The target is 2-amino-4-hydroxy-6-hydroxymethyldihydropteridine pyrophosphokinase from Desulfonatronospira.

Target sequence: MKYSDCSEFMQDIFISLGSNMGNPADNLERAAQLLTDLPGLSLVKKSSVYLTEPQGMKDQPWFANQVMWMRCGDSWQPLDLLAALKELEKNMGRIPGPRNGPRVIDLDILLFAGMEINEEGLILPHHGLGSRAFVLIPLLEIFPELVLPDGQVAARLLQGLEFRLEGHKIFQT

Starting nanobody, numbered sequentially along the chain: EVQLVESGGGLVQAGESLRLSCAASGSIFNFDQMGWYRQPPGKQREGVAAILSSGLKLYAESVKGRFAISKANAKNTVYLQMNSLRPEDTAVYYCKVYRKGQSYWGQGTQVTVSS

Co-folded model of the target and the binder:
């Protein structure tokens, strides 16, 4: 049986988790557990948690960021995952506030198999993936040889960004 | 504050069906997630089926096409219809609801499928 005959029925999913309210590490762990508990999704790997210097509002706490690599069967659609993520965010206490202000939890789909989608409400790969160190660094920790659907090499995208990494702390310029 | 009572478990032969019920106490209609989880003998608890507040239904791959989750909001009840049961479906089945950041679990009901 050829390698390609079965691989398209398991879909790799990458999710970005971010928090800077309350206890961010607890928020990430709770969100990760809720995601892992969803029937039909299985956890492959989680990145380390990174602390990221906030952009814009300087009095804002540092963000805790993490990426999860998950898998699902071929009957899952990206909109189903988006709906599930939006419900989790709402239930964990996502509160309207200033742009780039404190959040309880942010959950974003980074990648869904090799799909390219550009629709209102859903853009895949995530539009910020190639321009955000707090996304690329944890993503490349768990998938170092990632190539995006358009052929761009994720490691090369990271090399083009300005940041400083000290352990798991990301400083942005 | 939320109490869950499972029912409908039992001993059946392979190929038969069972319907599990989980009644939630009080007048709570807006669970964020309602679902069924199971713990097979000597194994970790695993998700079986869930229904989200949007109406989206999720299933483990091992039960897709055989099991169906539904809910009756007027009765604060979630159901799991289990068809074409197999010995590997033997487990304690737990009802779970998630509401406002809190998970609530039932005490579990035993399902045993003999060959």
């Amino acid at each position: 049986m050829k390698y390609s005959d079965c691989s398209e029925f398991m879909q790799d999913i990458f999710i970005s988790l971010g928090s800077n309210m309350g206890n961010p590490a607890d928020n990430l762990e709770r969100a990760a557990q809720l995601l892992t508990d969803l029937p039909g999704l299985s956890l492959v790997k989680k990145s380390s948690v990174y602390l990221t210097e906030p952009q814009g509002m300087k009095d804002q706490p540092w963000f805790a960021n993490q990426v999860m690599w998950m898998r699902c069967g071929d009957s899952w659609q990206p909109l189903d995952l988006l709906a599930a993520l939006k419900e989790l965010e709402k239930n964990m206490g996502r509160i309207p506030g200033p742009r780039n202000g404190p959040r309880v939890i942010d959950l974003d789909i980074l990648l869904f198999a090799g799909m390219e989608i550009n629709e209102e409400g859903l853009i895949l790969p995530h539009h910020g993936l190639g321009s955000r160190a707090f996304v690329l660094i944890p993503l490349l920790e768990i998938f170092p040889e990632l190539v995006l659907p358009d052929g761009q090499v994720a490691a090369r995208l990271l090399q083009g960004l300005e940041f400083r990494l000290e352990g798991h702390k990301i400083f942005q310029t | 504050e939320v109490q869950l009572v499972e029912s409908g478990g039992g001993l059946v032969q392979a190929g038969e069906s069972l319907r599990l019920s989980c009644a939630a106490s009080g007048s709570i209609f807006n669970f964020d997630q309602m679902g069924w989880y199971r713990q097979p003998p000597g194994k970790q608890r695993e998700g079986v089926a869930a229904i989200l507040s949007s109406g989206l239904k999720l299933y483990a791959e091992s039960v897709k096409g055989r099991f169906a989750i539904s809910k009756a909001n007027a009765k604060n009840t979630v159901y799991l219809q289990m068809n074409s049961l197999r010995p590997e479906d033997t487990a304690v089945y737990y009802c779970k609801v998630y509401r406002k950041g809190q998970s609530y679990w039932g005490q579990g009901t035993q399902v045993t499928v003999s060959s």

The structures and binding effects described here, however plausible, are computed predictions rather than measurements.

What happens when the binder's CDR2 loop takes the mutation p.Ser53Gly?

Prediction: The mutation is advantageous, and this variant becomes the working design. Serine hydrogen-bonds to target Glu87 through both side chain and backbone, whereas glycine keeps only the backbone bond. The contacts do not explain the gain.

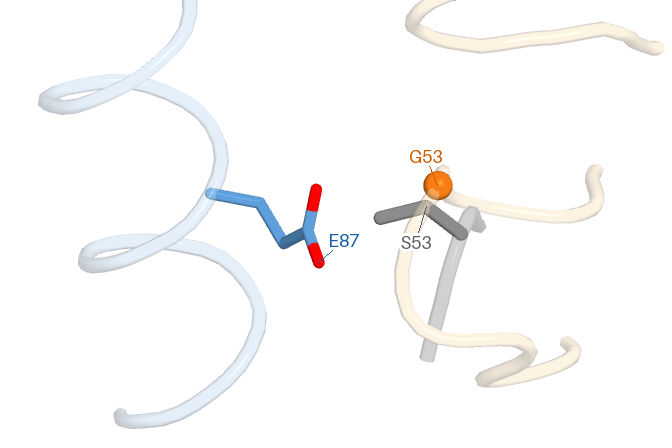
The p.Ser53Gly site beside target Glu87, with the old side chain gray, the new residue orange and target residues blue. Dashes in these pictures mark polar contacts in a single prediction; the text goes by what most predictions agree on, which may be fewer bonds.

How does the working design respond to p.Gly53Asp and p.Leu56Tyr in CDR2, with p.Lys96Arg in CDR3?

Prediction: The set is severely damaging and is dropped. No reliable binding arrangement emerges. Aspartate may repel target Glu87, tyrosine may crowd target Asp80 and Ala83, or arginine may disturb the salt bridge to target Asp37.

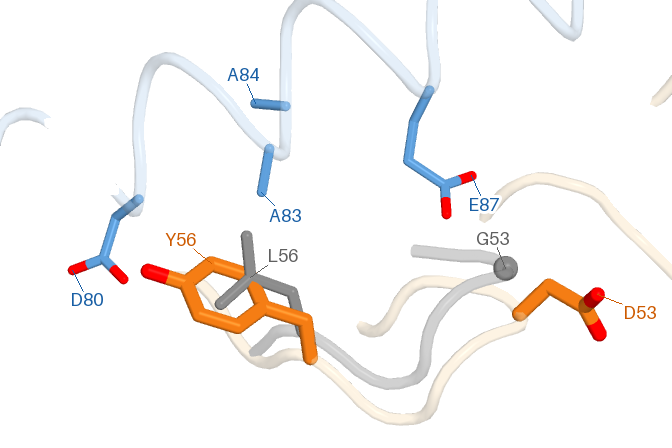
Mutations p.Leu56Tyr and p.Gly53Asp, overlaid on the earlier pose near target Asp80, Ala83 and Glu87.

What follows from pairing p.Asp32Leu in CDR1 with p.Ser54Gly in CDR2?

Prediction: This pair is damaging, so the working design stands. Leucine lies against target Asn91, as aspartate does. Glycine gives up serine's side-chain bond and packing with target Glu87, while its backbone bonds to Glu87 and Asn91. Binder Gln33 gains contact with target Leu34, but binder Lys64 leaves target Ser75. These mixed changes single out neither mutation.

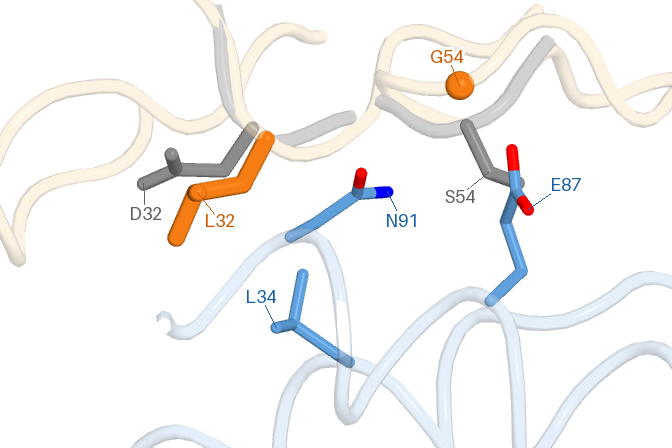
Mutations p.Ser54Gly and p.Asp32Leu near target Leu34, Glu87 and Asn91, with the old binder overlaid on the new pose.

What if p.Ser54Gly comes with another CDR2 mutation, p.Leu58Lys?

Prediction: The variant is highly damaging and is set aside. It cannot be placed on the target with confidence. Binder Leu58 normally rests on target Leu38, Pro39 and Trp76, a nonpolar patch where burying lysine's charge is probably costly.

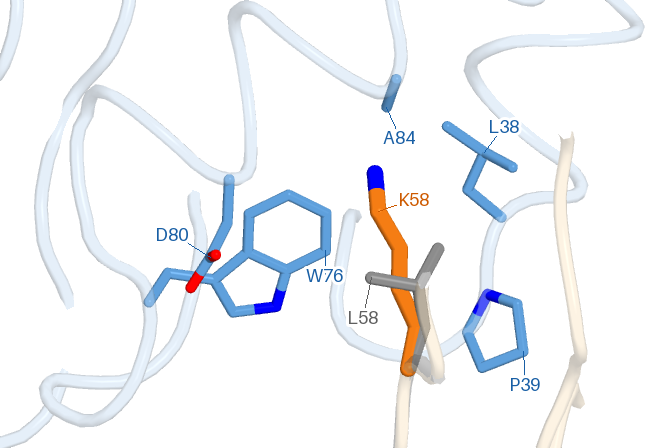
Mutation p.Leu58Lys, superimposed on the earlier pose beside target Leu38, Pro39 and Trp76.

How does a variant combining p.Gln33Met in CDR1 with p.Ser54Gly and p.Leu58Phe fare?

Prediction: Together they are advantageous, and all three enter the working design. Where glutamine only grazes target Leu38, the flexible, nonpolar methionine settles against target Leu34, Asp37 and Leu38. Phenylalanine keeps target Leu38 and Trp76 and exchanges Pro39 for Ala84, while glycine retains the backbone bond to target Glu87. The binder shifts, and its Asp32 forms a salt bridge with target Arg30. Fuller hydrophobic packing plausibly helps, though no mutation is tested alone.

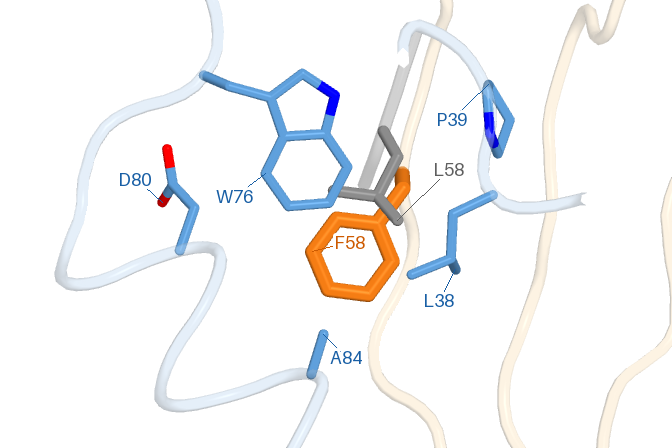
Mutation p.Leu58Phe among target Leu38, Pro39, Trp76 and Ala84.

What does p.Met33Leu do on its own?

Prediction: It is strongly damaging, and methionine stays. Leucine still touches target Leu34 and Asp37 but misses Leu38. Binder Tyr37 and Tyr98 also lose their packing on target Asp37, and Tyr98 its hydrogen bond there. Hydrophobicity alone seems insufficient, suggesting that methionine's unbranched reach matters.

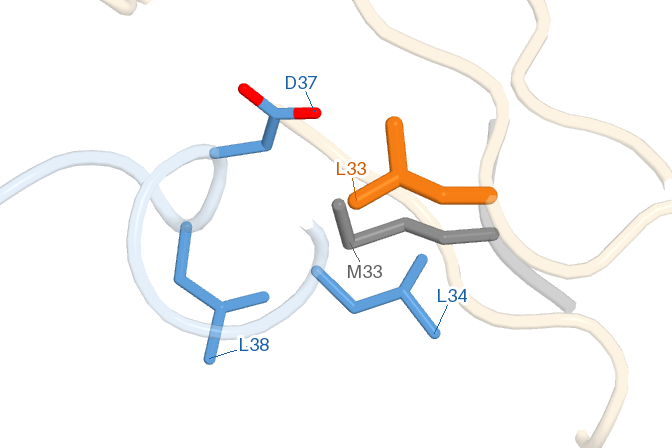
Mutation p.Met33Leu facing target Leu34, Asp37 and Leu38.

What is the effect of p.Ala50Gly, p.Gly55Ser and p.Phe58Glu, all in CDR2?

Prediction: The effect is severely damaging, and none is kept. With no dependable complex to inspect, the old contacts offer the only clues. Glycine removes the methyl group lying on target Pro39, serine may strain a backbone that bonds to target Glu87, and glutamate brings charge to target Leu38 and Trp76.

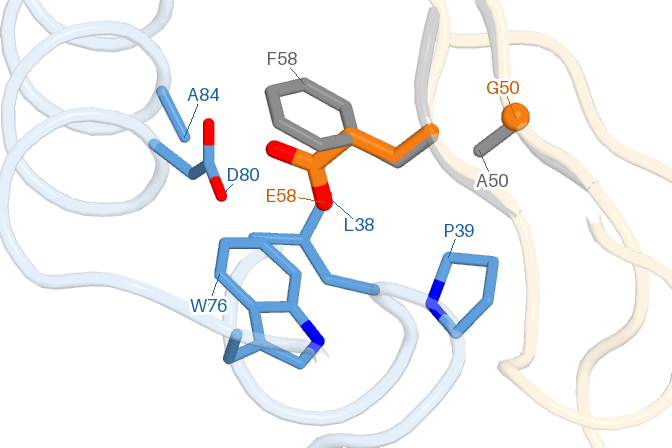
Mutations p.Phe58Glu and p.Ala50Gly, placed on the earlier pose near target Leu38, Pro39 and Trp76.

Where do p.Met33Val, p.Ala50Lys and p.Gly54Thr take the design?

Prediction: They are highly damaging and are discarded. The binder's position becomes uncertain. Valine is probably too short to replace methionine against target Leu38, lysine may not fit beside target Pro39, and threonine could restrict the loop at target Glu87.

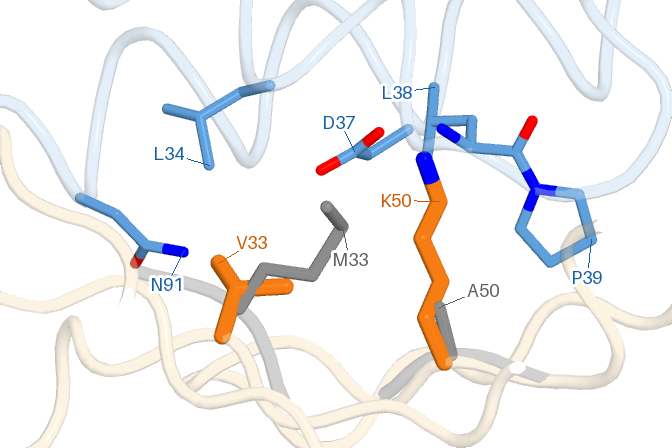
Mutations p.Ala50Lys and p.Met33Val, overlaid on the earlier pose by target Leu34, Leu38 and Pro39.

How does p.Phe31Leu in CDR1 perform alongside p.Gly54Asn and p.Phe58Tyr?

Prediction: The combination is damaging and leaves the working design unchanged. New hydrogen bonds join leucine's backbone to target Asn91, asparagine to target Glu87, and tyrosine to the backbone of target Asp80. However, the ring loses target Leu38, binder Asp32 and Met33 lose target Leu34, and the salt bridge to target Arg30 disappears. The added bonds apparently cannot repay these losses.

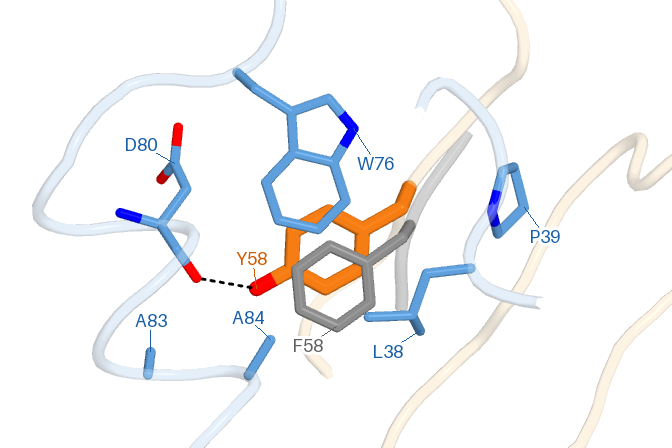
Mutation p.Phe58Tyr with target Leu38, Trp76, Asp80 and Ala84.

What comes of giving CDR2 p.Ala50Phe, p.Gly54Arg and p.Leu56Ile?

Prediction: This variant is strongly damaging and goes no further. It yields no trustworthy pose. Phenylalanine may be too bulky against target Pro39, while arginine and the differently branched isoleucine could disrupt the loop's fit along target Ala83 and Glu87.

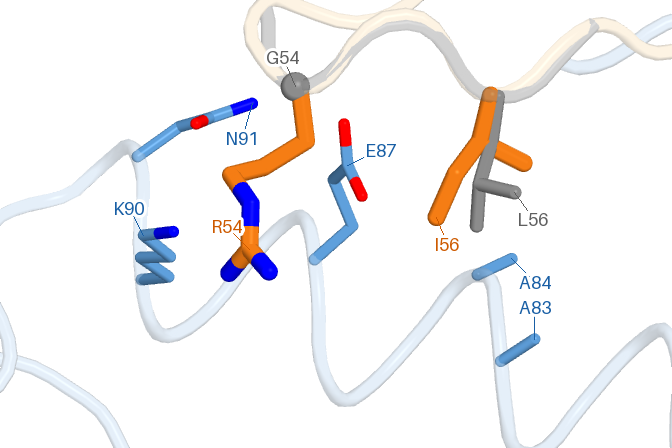
Mutations p.Gly54Arg and p.Leu56Ile, superimposed on the earlier pose near target Ala83, Glu87 and Lys90.

What does the single mutation p.Met33His bring?

Prediction: Histidine is severely damaging, so methionine is retained. No convincing bound arrangement is found. A rigid, polar ring presumably cannot follow methionine's path across target Leu34, Asp37 and Leu38.

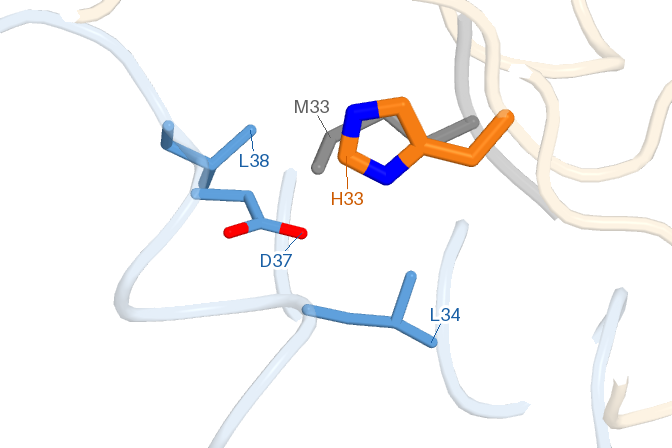
Mutation p.Met33His beside target Leu34, Asp37 and Leu38.

How do p.Gly53Thr in CDR2 and p.Gly101Phe in CDR3 work out together?

Prediction: The pair is damaging and is not adopted. Both glycines make only glancing contact. Threonine adds a hydrogen bond to target Asn91, and phenylalanine lies against target Asp26 and Arg30, but binder Gly55 loses its backbone bond to target Glu87. That loss, or a poor match between the ring and this charged surface, may account for the result.

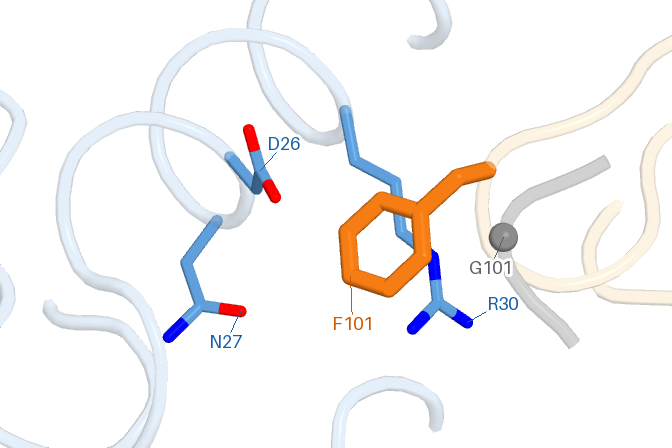
Mutation p.Gly101Phe near target Asp26, Asn27 and Arg30.

What happens when CDR1 receives p.Asp32Ile and p.Met34Leu?

Prediction: The outcome is advantageous, and both join the working design. Isoleucine gives up aspartate's salt bridge to target Arg30 and backbone bond to target Asn91, and nestles against target Leu34, Asn91 and Met92. Target Arg30 now hydrogen-bonds to binder Ser103 and the backbones of binder Arg99 and Gln102. A nonpolar side chain may suit this site while CDR3 satisfies the arginine. Binder residue 34 makes no lasting target contact in either form, but could contribute indirectly.

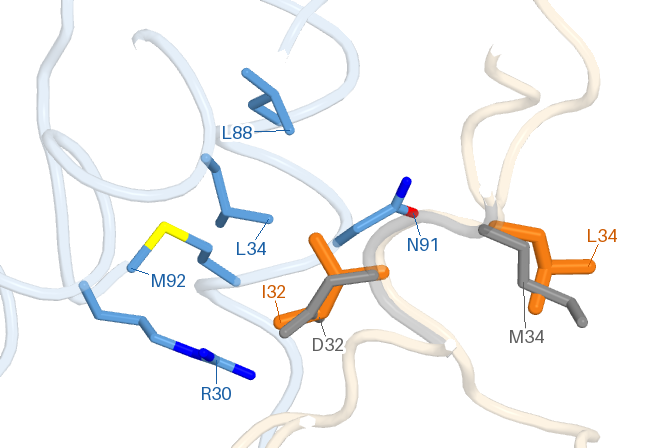
Mutations p.Asp32Ile and p.Met34Leu with target Arg30, Leu34, Asn91 and Met92.

How does p.Lys100Arg in CDR3 affect the design?

Prediction: It is tolerated, with essentially no change, and lysine stays. Lysine's hydrogen bond to the backbone of target Arg94 gives way to one between the binder's backbone and target Arg30, apparently an even trade.

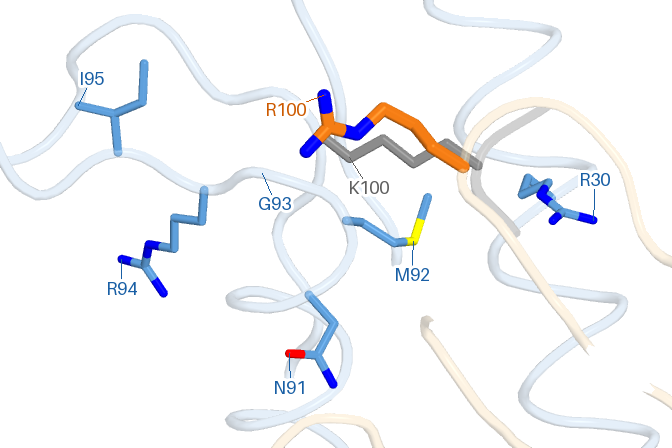
Mutation p.Lys100Arg near target Arg30 and Arg94.

What does p.Gly53Thr do by itself?

Prediction: Threonine is tolerated but brings no clear benefit, so glycine remains. It touches and hydrogen-bonds to target Asn91, and binder Phe58 regains target Leu38. Meanwhile, binder Leu52 and Leu56 lose packing on target Leu88 and Glu87, respectively. This neutral result casts suspicion on p.Gly101Phe in the earlier pair, although the working design now differs.

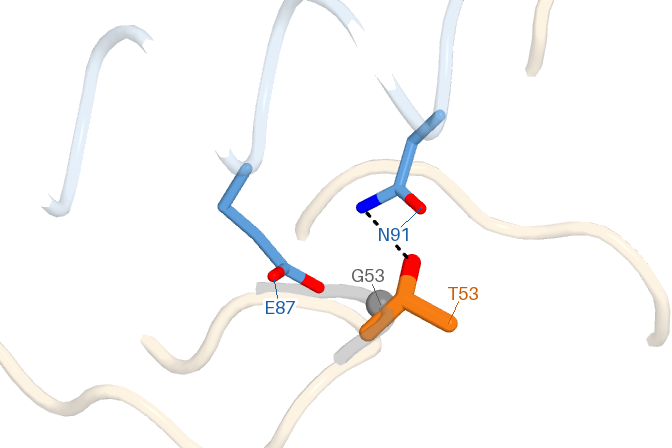
Mutation p.Gly53Thr beside target Glu87 and Asn91.

The best design overall carries p.Asp32Ile, p.Gln33Met, p.Met34Leu, p.Ser53Gly, p.Ser54Gly and p.Leu58Phe, a combination predicted to be highly advantageous relative to the start.

Final sequence: EVQLVESGGGLVQAGESLRLSCAASGSIFNFIMLGWYRQPPGKQREGVAAILGGGLKFYAESVKGRFAISKANAKNTVYLQMNSLRPEDTAVYYCKVYRKGQSYWGQGTQVTVSS

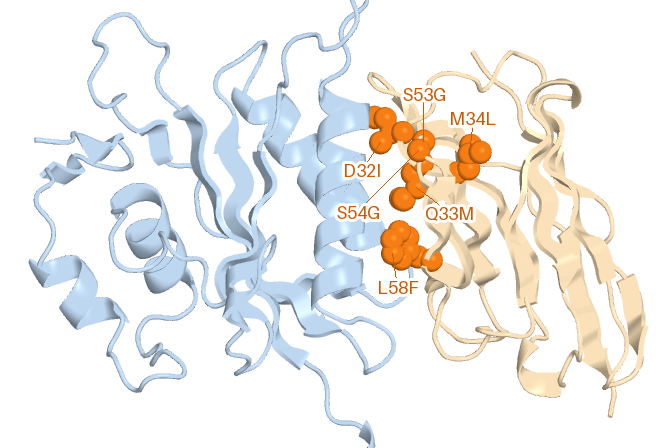
The final complex, with the target pale blue, the binder pale orange and the mutated side chains as orange spheres.

Against this target, the predictions favor closely fitted nonpolar side chains: binder Met33 reaching target Leu34 and Leu38, binder Ile32 against target Leu34 and Met92, and binder Phe58 on target Trp76 and Ala84. Methionine has the most direct support, since both single replacements are severely damaging. The favored CDR2 keeps a small Ala50 against target Pro39, with binder Leu52, Leu56 and the glycines between them lining the helix around target Glu87. Polar contacts complete the modelled interface, with binder Tyr37, Lys96 and Tyr98 holding target Asp37, and CDR3 engaging target Arg30.

Binder position 53 accepts threonine and position 100 accepts arginine. Combined mutations suggest avoiding charge at binder position 58 and bulk at position 50, and extra hydrogen bonds are not predicted to pay when they displace hydrophobic packing.